Editing a nanobody against a bacterial DUF4926 domain-containing protein

The target, a bacterial DUF4926 domain-containing protein: MSYPKVYADFHNADLKGRLRLNCVGTMEDLSRLHIKLSDGQPLTLYSEELEVDGVVQYSDEESLWVALIDWDAIREVEEAVTYLHA

The starting nanobody, numbered sequentially along its chain: QVQLVESGGGSVQAGGSLRLSCAASGSISDFLAMAWFRQAPGKGREGVAVIGWTTRYADAVKGRFTISQDNAKNTLYLQMNSLKPEDTAMYYCAASRTPLGSILKILYKLIDYWGQGTQVTVSS

Co-folded model of the target and the binder:
Amino acid sequence: MSYPKVYADFHNADLKGRLRLNCVGTMEDLSRLHIKLSDGQPLTLYSEELEVDGVVQYSDEESLWVALIDWDAIREVEEAVTYLHA
Amino acid sequence: QVQLVESGGGSVQAGGSLRLSCAASGSISDFLAMAWFRQAPGKGREGVAVIGWTTRYADAVKGRFTISQDNAKNTLYLQMNSLKPEDTAMYYCAASRTPLGSILKILYKLIDYWGQGTQVTVSS
Repeated sequence: MSYPKVYADFHNADLKGRLRLNCVGTMEDLSRLHIKLSDGQPLTLYSEELEVDGVVQYSDEESLWVALIDWDAIREVEEAVTYLHA
Repeated sequence: QVQLVESGGGSVQAGGSLRLSCAASGSISDFLAMAWFRQAPGKGREGVAVIGWTTRYADAVKGRFTISQDNAKNTLYLQMNSLKPEDTAMYYCAASRTPLGSILKILYKLIDYWGQGTQVTVSS
């Protein structure tokens, strides 16, 4: 059993390297999965063939939710799997 | 919008040195990481060196190549010493708004801007 997979644009990071969870695809996945974001919540963030696990935080600086990730832990996955989850 | 322009490539005998430069049209302090990549004929583009939160090198170039920045001149450098024929490739300057990780295979997918490249040819 893995963490819920939610879209994030890996180019859309803040100055602390946290992925902003404000994309349309992110909101669609959250709605589909019935996820309400909260501090400390684990997610798997994906975009195309890339995935990484992250921890949700609220960014007071930008008044939006972000995911803290380990940039050294980004992994490449099969496109067929990514397609089926989108 | 950012443009990256490489220079300093050329032909050199094995054991020689070259210094590549990359001039940015915008401020390079706006990026979390910059990098040099290279591509030999018939091969994939591979990461050579990254500078950002950390400085990292491909195993094949450690101890021979040095990446550096001059923010006052918006310029990224790659000093290449003890050059070998296997260093022959097109060298590309790259910039990212992400910190870029250590997994060289996927780094190119996180690049926001690429230069057009400068050729380095090392003859034996």

All structures and binding changes described here are computed predictions, not experimental observations.

1. What does Ile111→Val do in the binder's CDR3 loop? Predicted binding is essentially unchanged. Either side chain only grazes the target's His11, so the missing carbon probably contributed little. The starting design remains the parent, the best so far and the base for the next edit.

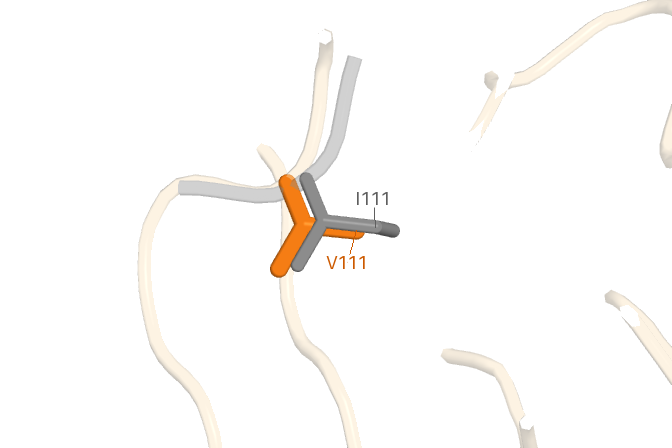
Ile111→Val, with no target residue near enough to draw; close-ups show old side chains in gray, new ones in orange and target residues in blue. Throughout, dashed lines are the polar contacts of just the one model drawn; a bond that most other predictions lack is treated as absent in the text.

2. How does Ser102→Thr + Lys109→Ser fare? The pair is predicted to weaken binding and is dropped. In the parent, Ser102 hydrogen-bonds to the target's Asp72, while Lys109 makes a backbone hydrogen bond to His11, lies against Glu49 and Leu50, and forms salt bridges with Glu49 and Glu76. The variant has no reliable pose. Serine lacks lysine's reach and charge, but either edit could be responsible.

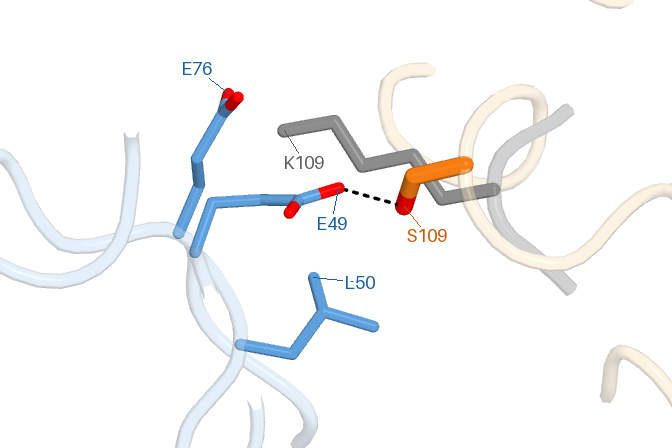
Lys109→Ser beside the target's Glu49, Leu50 and Glu76.

3. What about Lys109→Pro alone? It scores below the parent, which stays. The variant cannot be placed with confidence. Proline has no charge for the target's glutamates and restricts the backbone, which may disturb the hydrogen bond to His11.

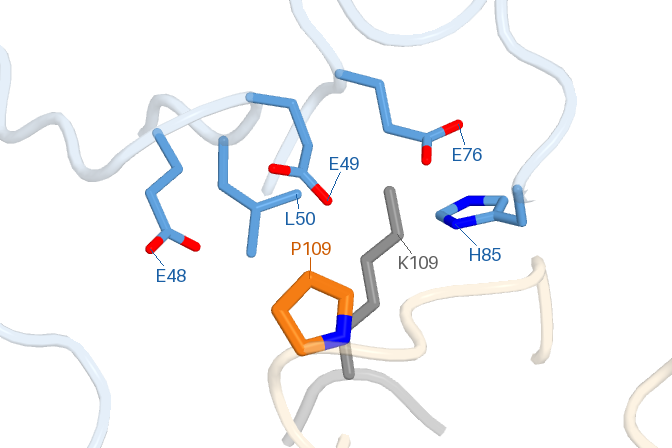
Lys109→Pro with target residues including Glu49, Leu50 and Glu76.

4. Where does Ile103→Leu + Lys109→Ile lead? It scores level with the parent and is not kept. Binder residue 103 stays peripheral. Ile109 gives up both salt bridges but retains the backbone bond to His11 and the packing on Leu50. The binder's Leu110 also gains contact with Leu50, while its Ile106 loses the target's Ile74. Nonpolar bulk at 109 may stand in for charge, although Leu103 could be compensating.

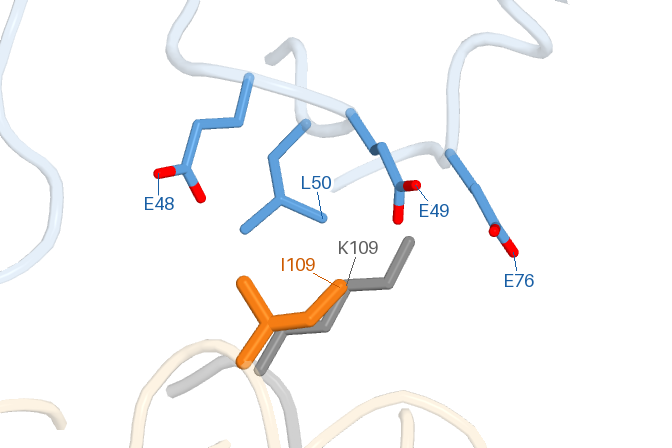
Lys109→Ile near the target's Glu49, Leu50 and Glu76.

5. What happens with Arg97→Lys + Ser102→Lys? The pair is predicted to strengthen binding and becomes the parent. Binder residue 97 only brushes the target's His11, before and after. Lys102 keeps the backbone hydrogen bond to Asp72 and trades serine's other hydrogen bond for packing against that residue. A positive side chain beside an acid is a plausible benefit, but neither edit is tested alone.

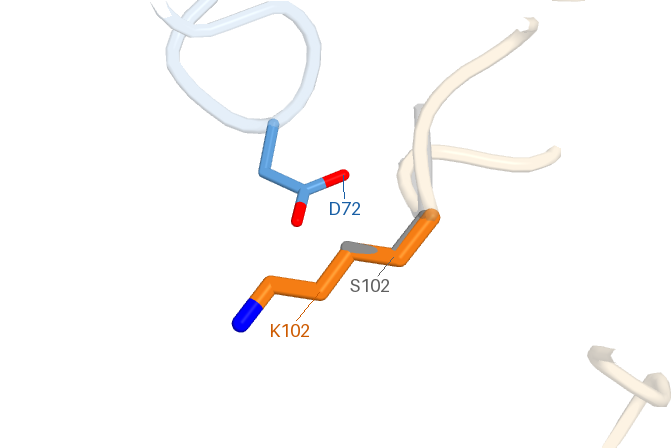
Ser102→Lys next to the target's Asp72.

6. How does Ile106→Leu + Ile111→Pro compare? It brings a large predicted loss and is discarded. The parent's Ile106 nestles against the target's Leu50, Ile74 and Glu76, whereas Ile111 hardly reaches His11. No dependable pose emerges. Leucine's different branching might spoil the fit, or proline might distort the loop.

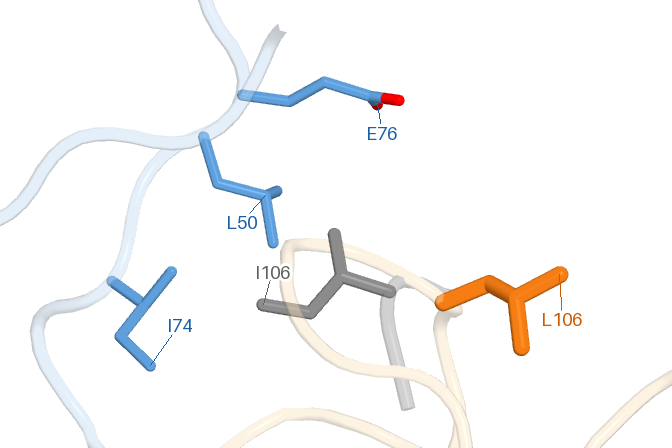
Ile106→Leu, laid onto the parent's pose, with the target's Leu50, Ile74 and Glu76.

7. What is the effect of Leu110→Arg? It is predicted to impair binding severely, so leucine stays. Leu110 rests on the target's Phe10 and Trp71, and the arginine variant has no trustworthy pose. This aromatic patch probably accommodates a compact hydrophobic group much better than a long, charged one.

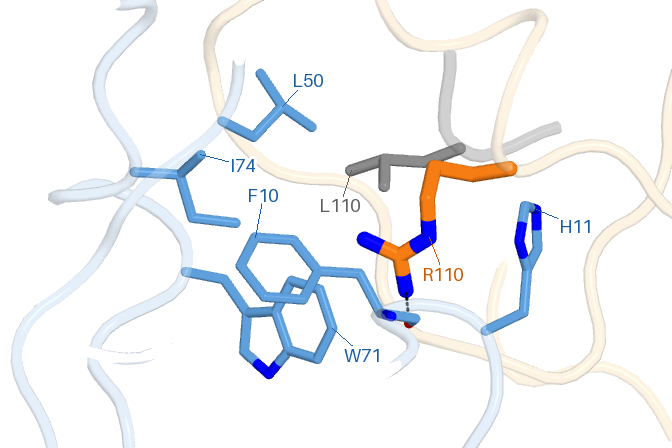
Leu110→Arg among the target's Phe10, His11, Leu50, Trp71 and Ile74.

8. And Gly101→Asn? The variant scores below the parent and is set aside. Like glycine, asparagine makes only glancing contact with the target's Trp71 and Asp72, while the binder's Lys109 loses its packing on Leu50. The new polar group earns no bond and may shift the loop.

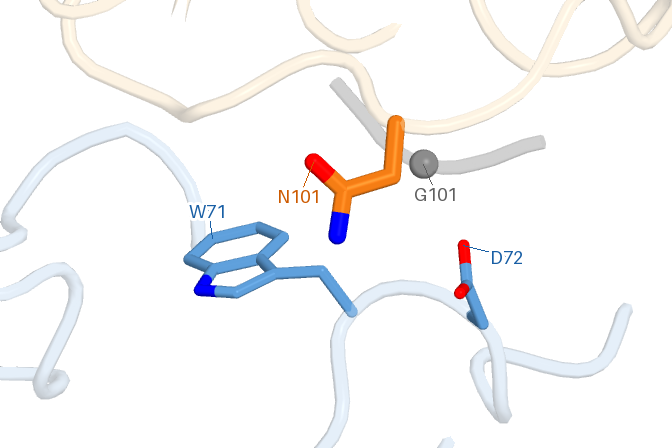
Gly101→Asn near the target's Trp71 and Asp72.

9. What comes of Leu110→His + Asp112→Glu? Binding is predicted to weaken sharply, and the parent stands. Histidine replaces the hydrophobic partner of Phe10 and Trp71 with a polar ring, and glutamate lengthens the side chain that hydrogen-bonds to the target's His11. The pose is uncertain. The result echoes Leu110→Arg, though Glu112 may share the blame.

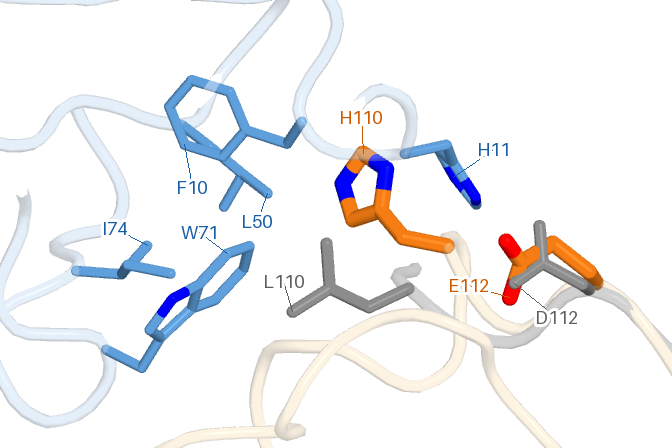
Leu110→His + Asp112→Glu, laid onto the parent's pose, with target residues including Phe10, His11 and Trp71.

10. How does Gly101→Thr turn out? It gives a predicted loss and is not carried forward. Threonine forms a hydrogen bond to the target's Asp72 that glycine lacked, but the binder's Lys102 loses its backbone bond to the same residue. A new bond may be worth little if it displaces an existing one.

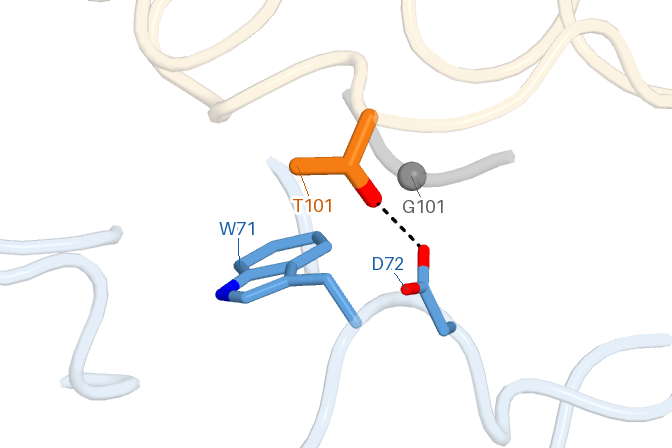
Gly101→Thr beside the target's Trp71 and Asp72.

11. What follows from Thr98→Trp + Ile111→Leu? The pair scores far below the parent and is dropped. Thr98 sits against the target's Trp71, and Ile111 is at the fringe near His11. The variant's placement is unreliable. Since 111 tolerates valine, crowding by the bulky tryptophan is the likelier cause, though it is not isolated.

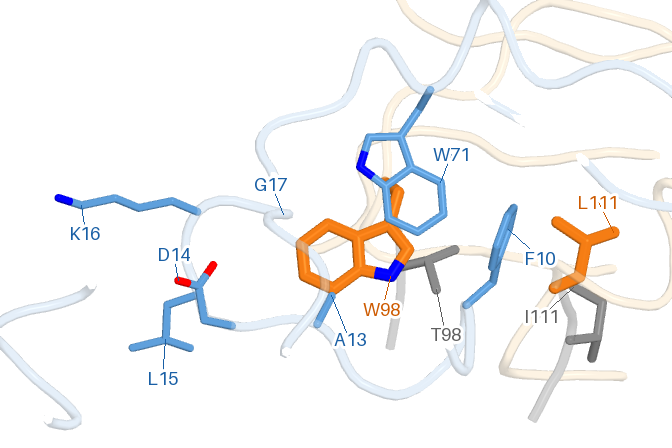
Thr98→Trp + Ile111→Leu with target residues including Phe10, Ala13 and Trp71.

12. What do Leu32→Ile + Trp53→Asp do, in CDR1 and CDR2? They are predicted to impair binding greatly, and neither is kept. In the parent, Leu32 contacts the target's Leu15, and Trp53 covers Lys16 and Gly17. The variant settles into no convincing pose. Aspartate might attract Lys16, but it cannot replace a broad ring surface; the altered branching at 32 may also matter.

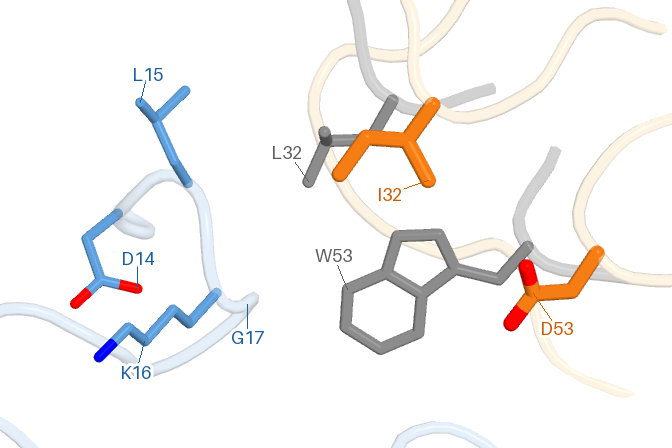
Leu32→Ile + Trp53→Asp by the target's Asp14, Leu15, Lys16 and Gly17.

13. What does Gly101→Pro bring? The answer is a predicted gain, and this becomes the parent. Proline still only skims the target's Trp71 and Asp72, but the neighboring Lys102 now forms a salt bridge with Asp72. Proline may hold the loop in a useful shape without adding a polar group, as asparagine and threonine do.

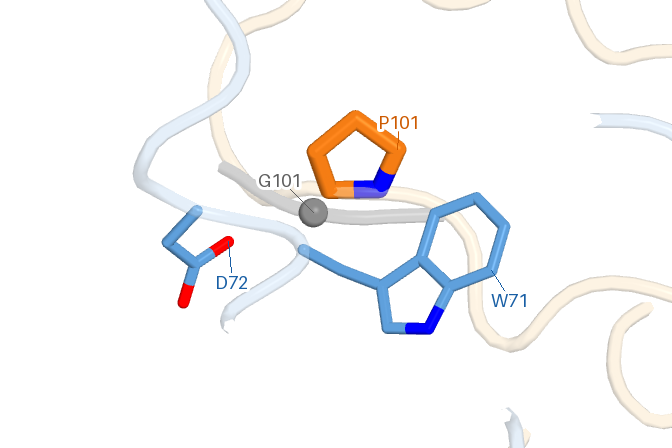
Gly101→Pro near the target's Trp71 and Asp72.

14. How about Leu32→Asn + Leu110→Gly? The variant scores far below the parent and is discarded. It removes the binder's hydrophobic partners both for Leu15 and for Phe10 and Trp71, and yields no reliable pose. The edits cannot be separated, but every replacement tried at 110 accompanies a large predicted loss.

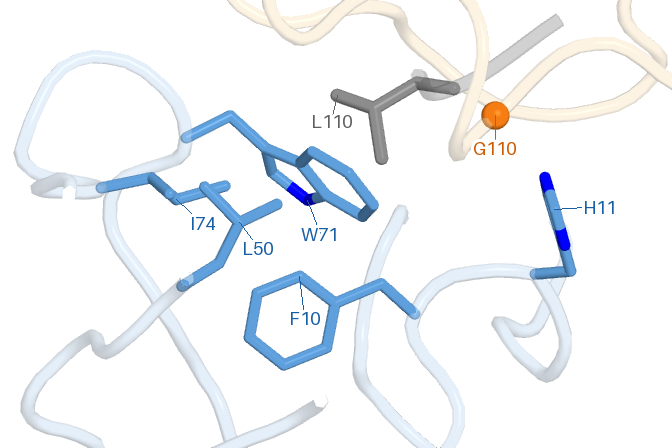
Leu110→Gly with target residues including Phe10, Leu50 and Trp71.

15. What does Thr98→Met change? It is predicted to weaken binding, so the parent stays. Methionine keeps the contact with the target's Trp71 and adds His11 and Ala13, yet the salt bridge from Lys102 to Asp72 disappears. The longer side chain may win its extra contacts by nudging the loop out of place.

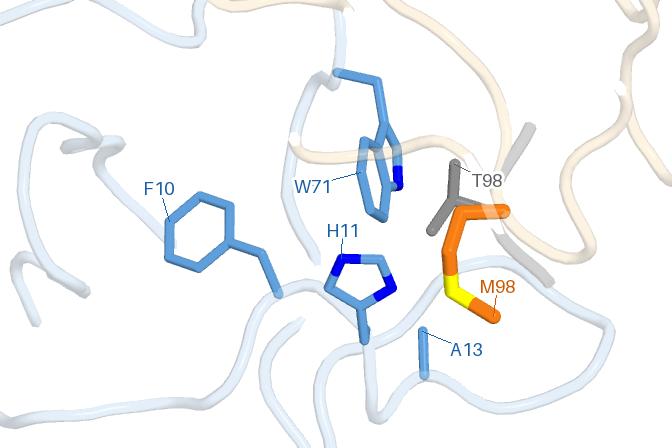
Thr98→Met among the target's Phe10, His11, Ala13 and Trp71.

16. What about Thr98→Val? It is predicted to improve binding and is kept. Valine packs against the target's His11 as well as Trp71, although the binder's Leu32 loses contact with Leu15. Valine has nearly threonine's shape, with a methyl replacing the hydroxyl, so it probably adds nonpolar contact without the bulk of methionine or tryptophan.

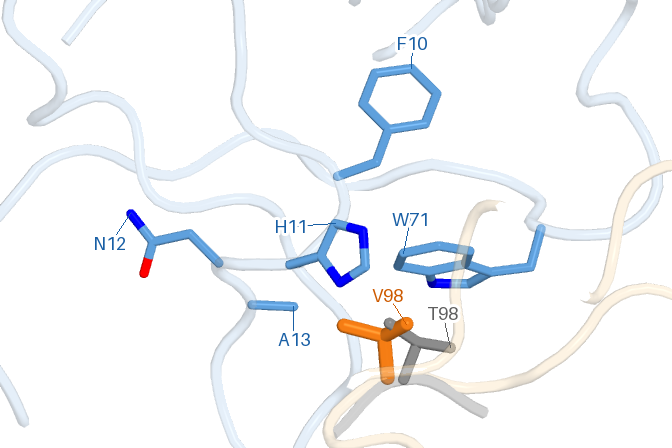
Thr98→Val with target residues including Phe10, His11 and Trp71.

The best design carries Arg97→Lys + Thr98→Val + Gly101→Pro + Ser102→Lys. It scores far above the start in predicted binding, and its modelled interface is moderately confident.

Its sequence: QVQLVESGGGSVQAGGSLRLSCAASGSISDFLAMAWFRQAPGKGREGVAVIGWTTRYADAVKGRFTISQDNAKNTLYLQMNSLKPEDTAMYYCAASKVPLPKILKILYKLIDYWGQGTQVTVSS

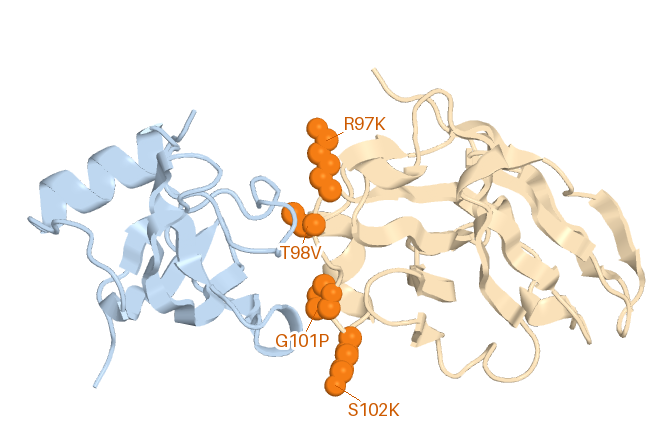
The final complex, with the target in pale blue, the binder in pale orange and side chains that differ from the start as orange spheres.

What does this target want from a binder? The predictions favor a hydrophobic core supplied by CDR3: leucine at 110 against the target's Phe10 and Trp71, a small nonpolar residue such as valine at 98 against His11 and Trp71, and isoleucine at 106 against Leu50, Ile74 and Glu76. Pro99 also contacts Trp71, and CDR2's Trp53 covers Lys16 and Gly17. Positions 53 and 106 are changed only in pairs, so their individual importance is less certain, and 99 is untested.

Around that core, the modelled binder meets the target's acids with lysines: Lys105 with Glu76, Lys109 with Glu49 and Glu76, and Lys102 with Asp72, where the final model shows packing and a backbone hydrogen bond rather than a salt bridge. Isoleucine may also serve at 109. Proline is favored at 101, apparently for loop shape, and Asp112 supplies a hydrogen bond to His11.

The predictions argue against charged, polar or absent side chains at 110, long or bulky ones at 98, polar ones at 101, and proline at 109. They also caution against contacts gained at the expense of the binder's hold on Asp72.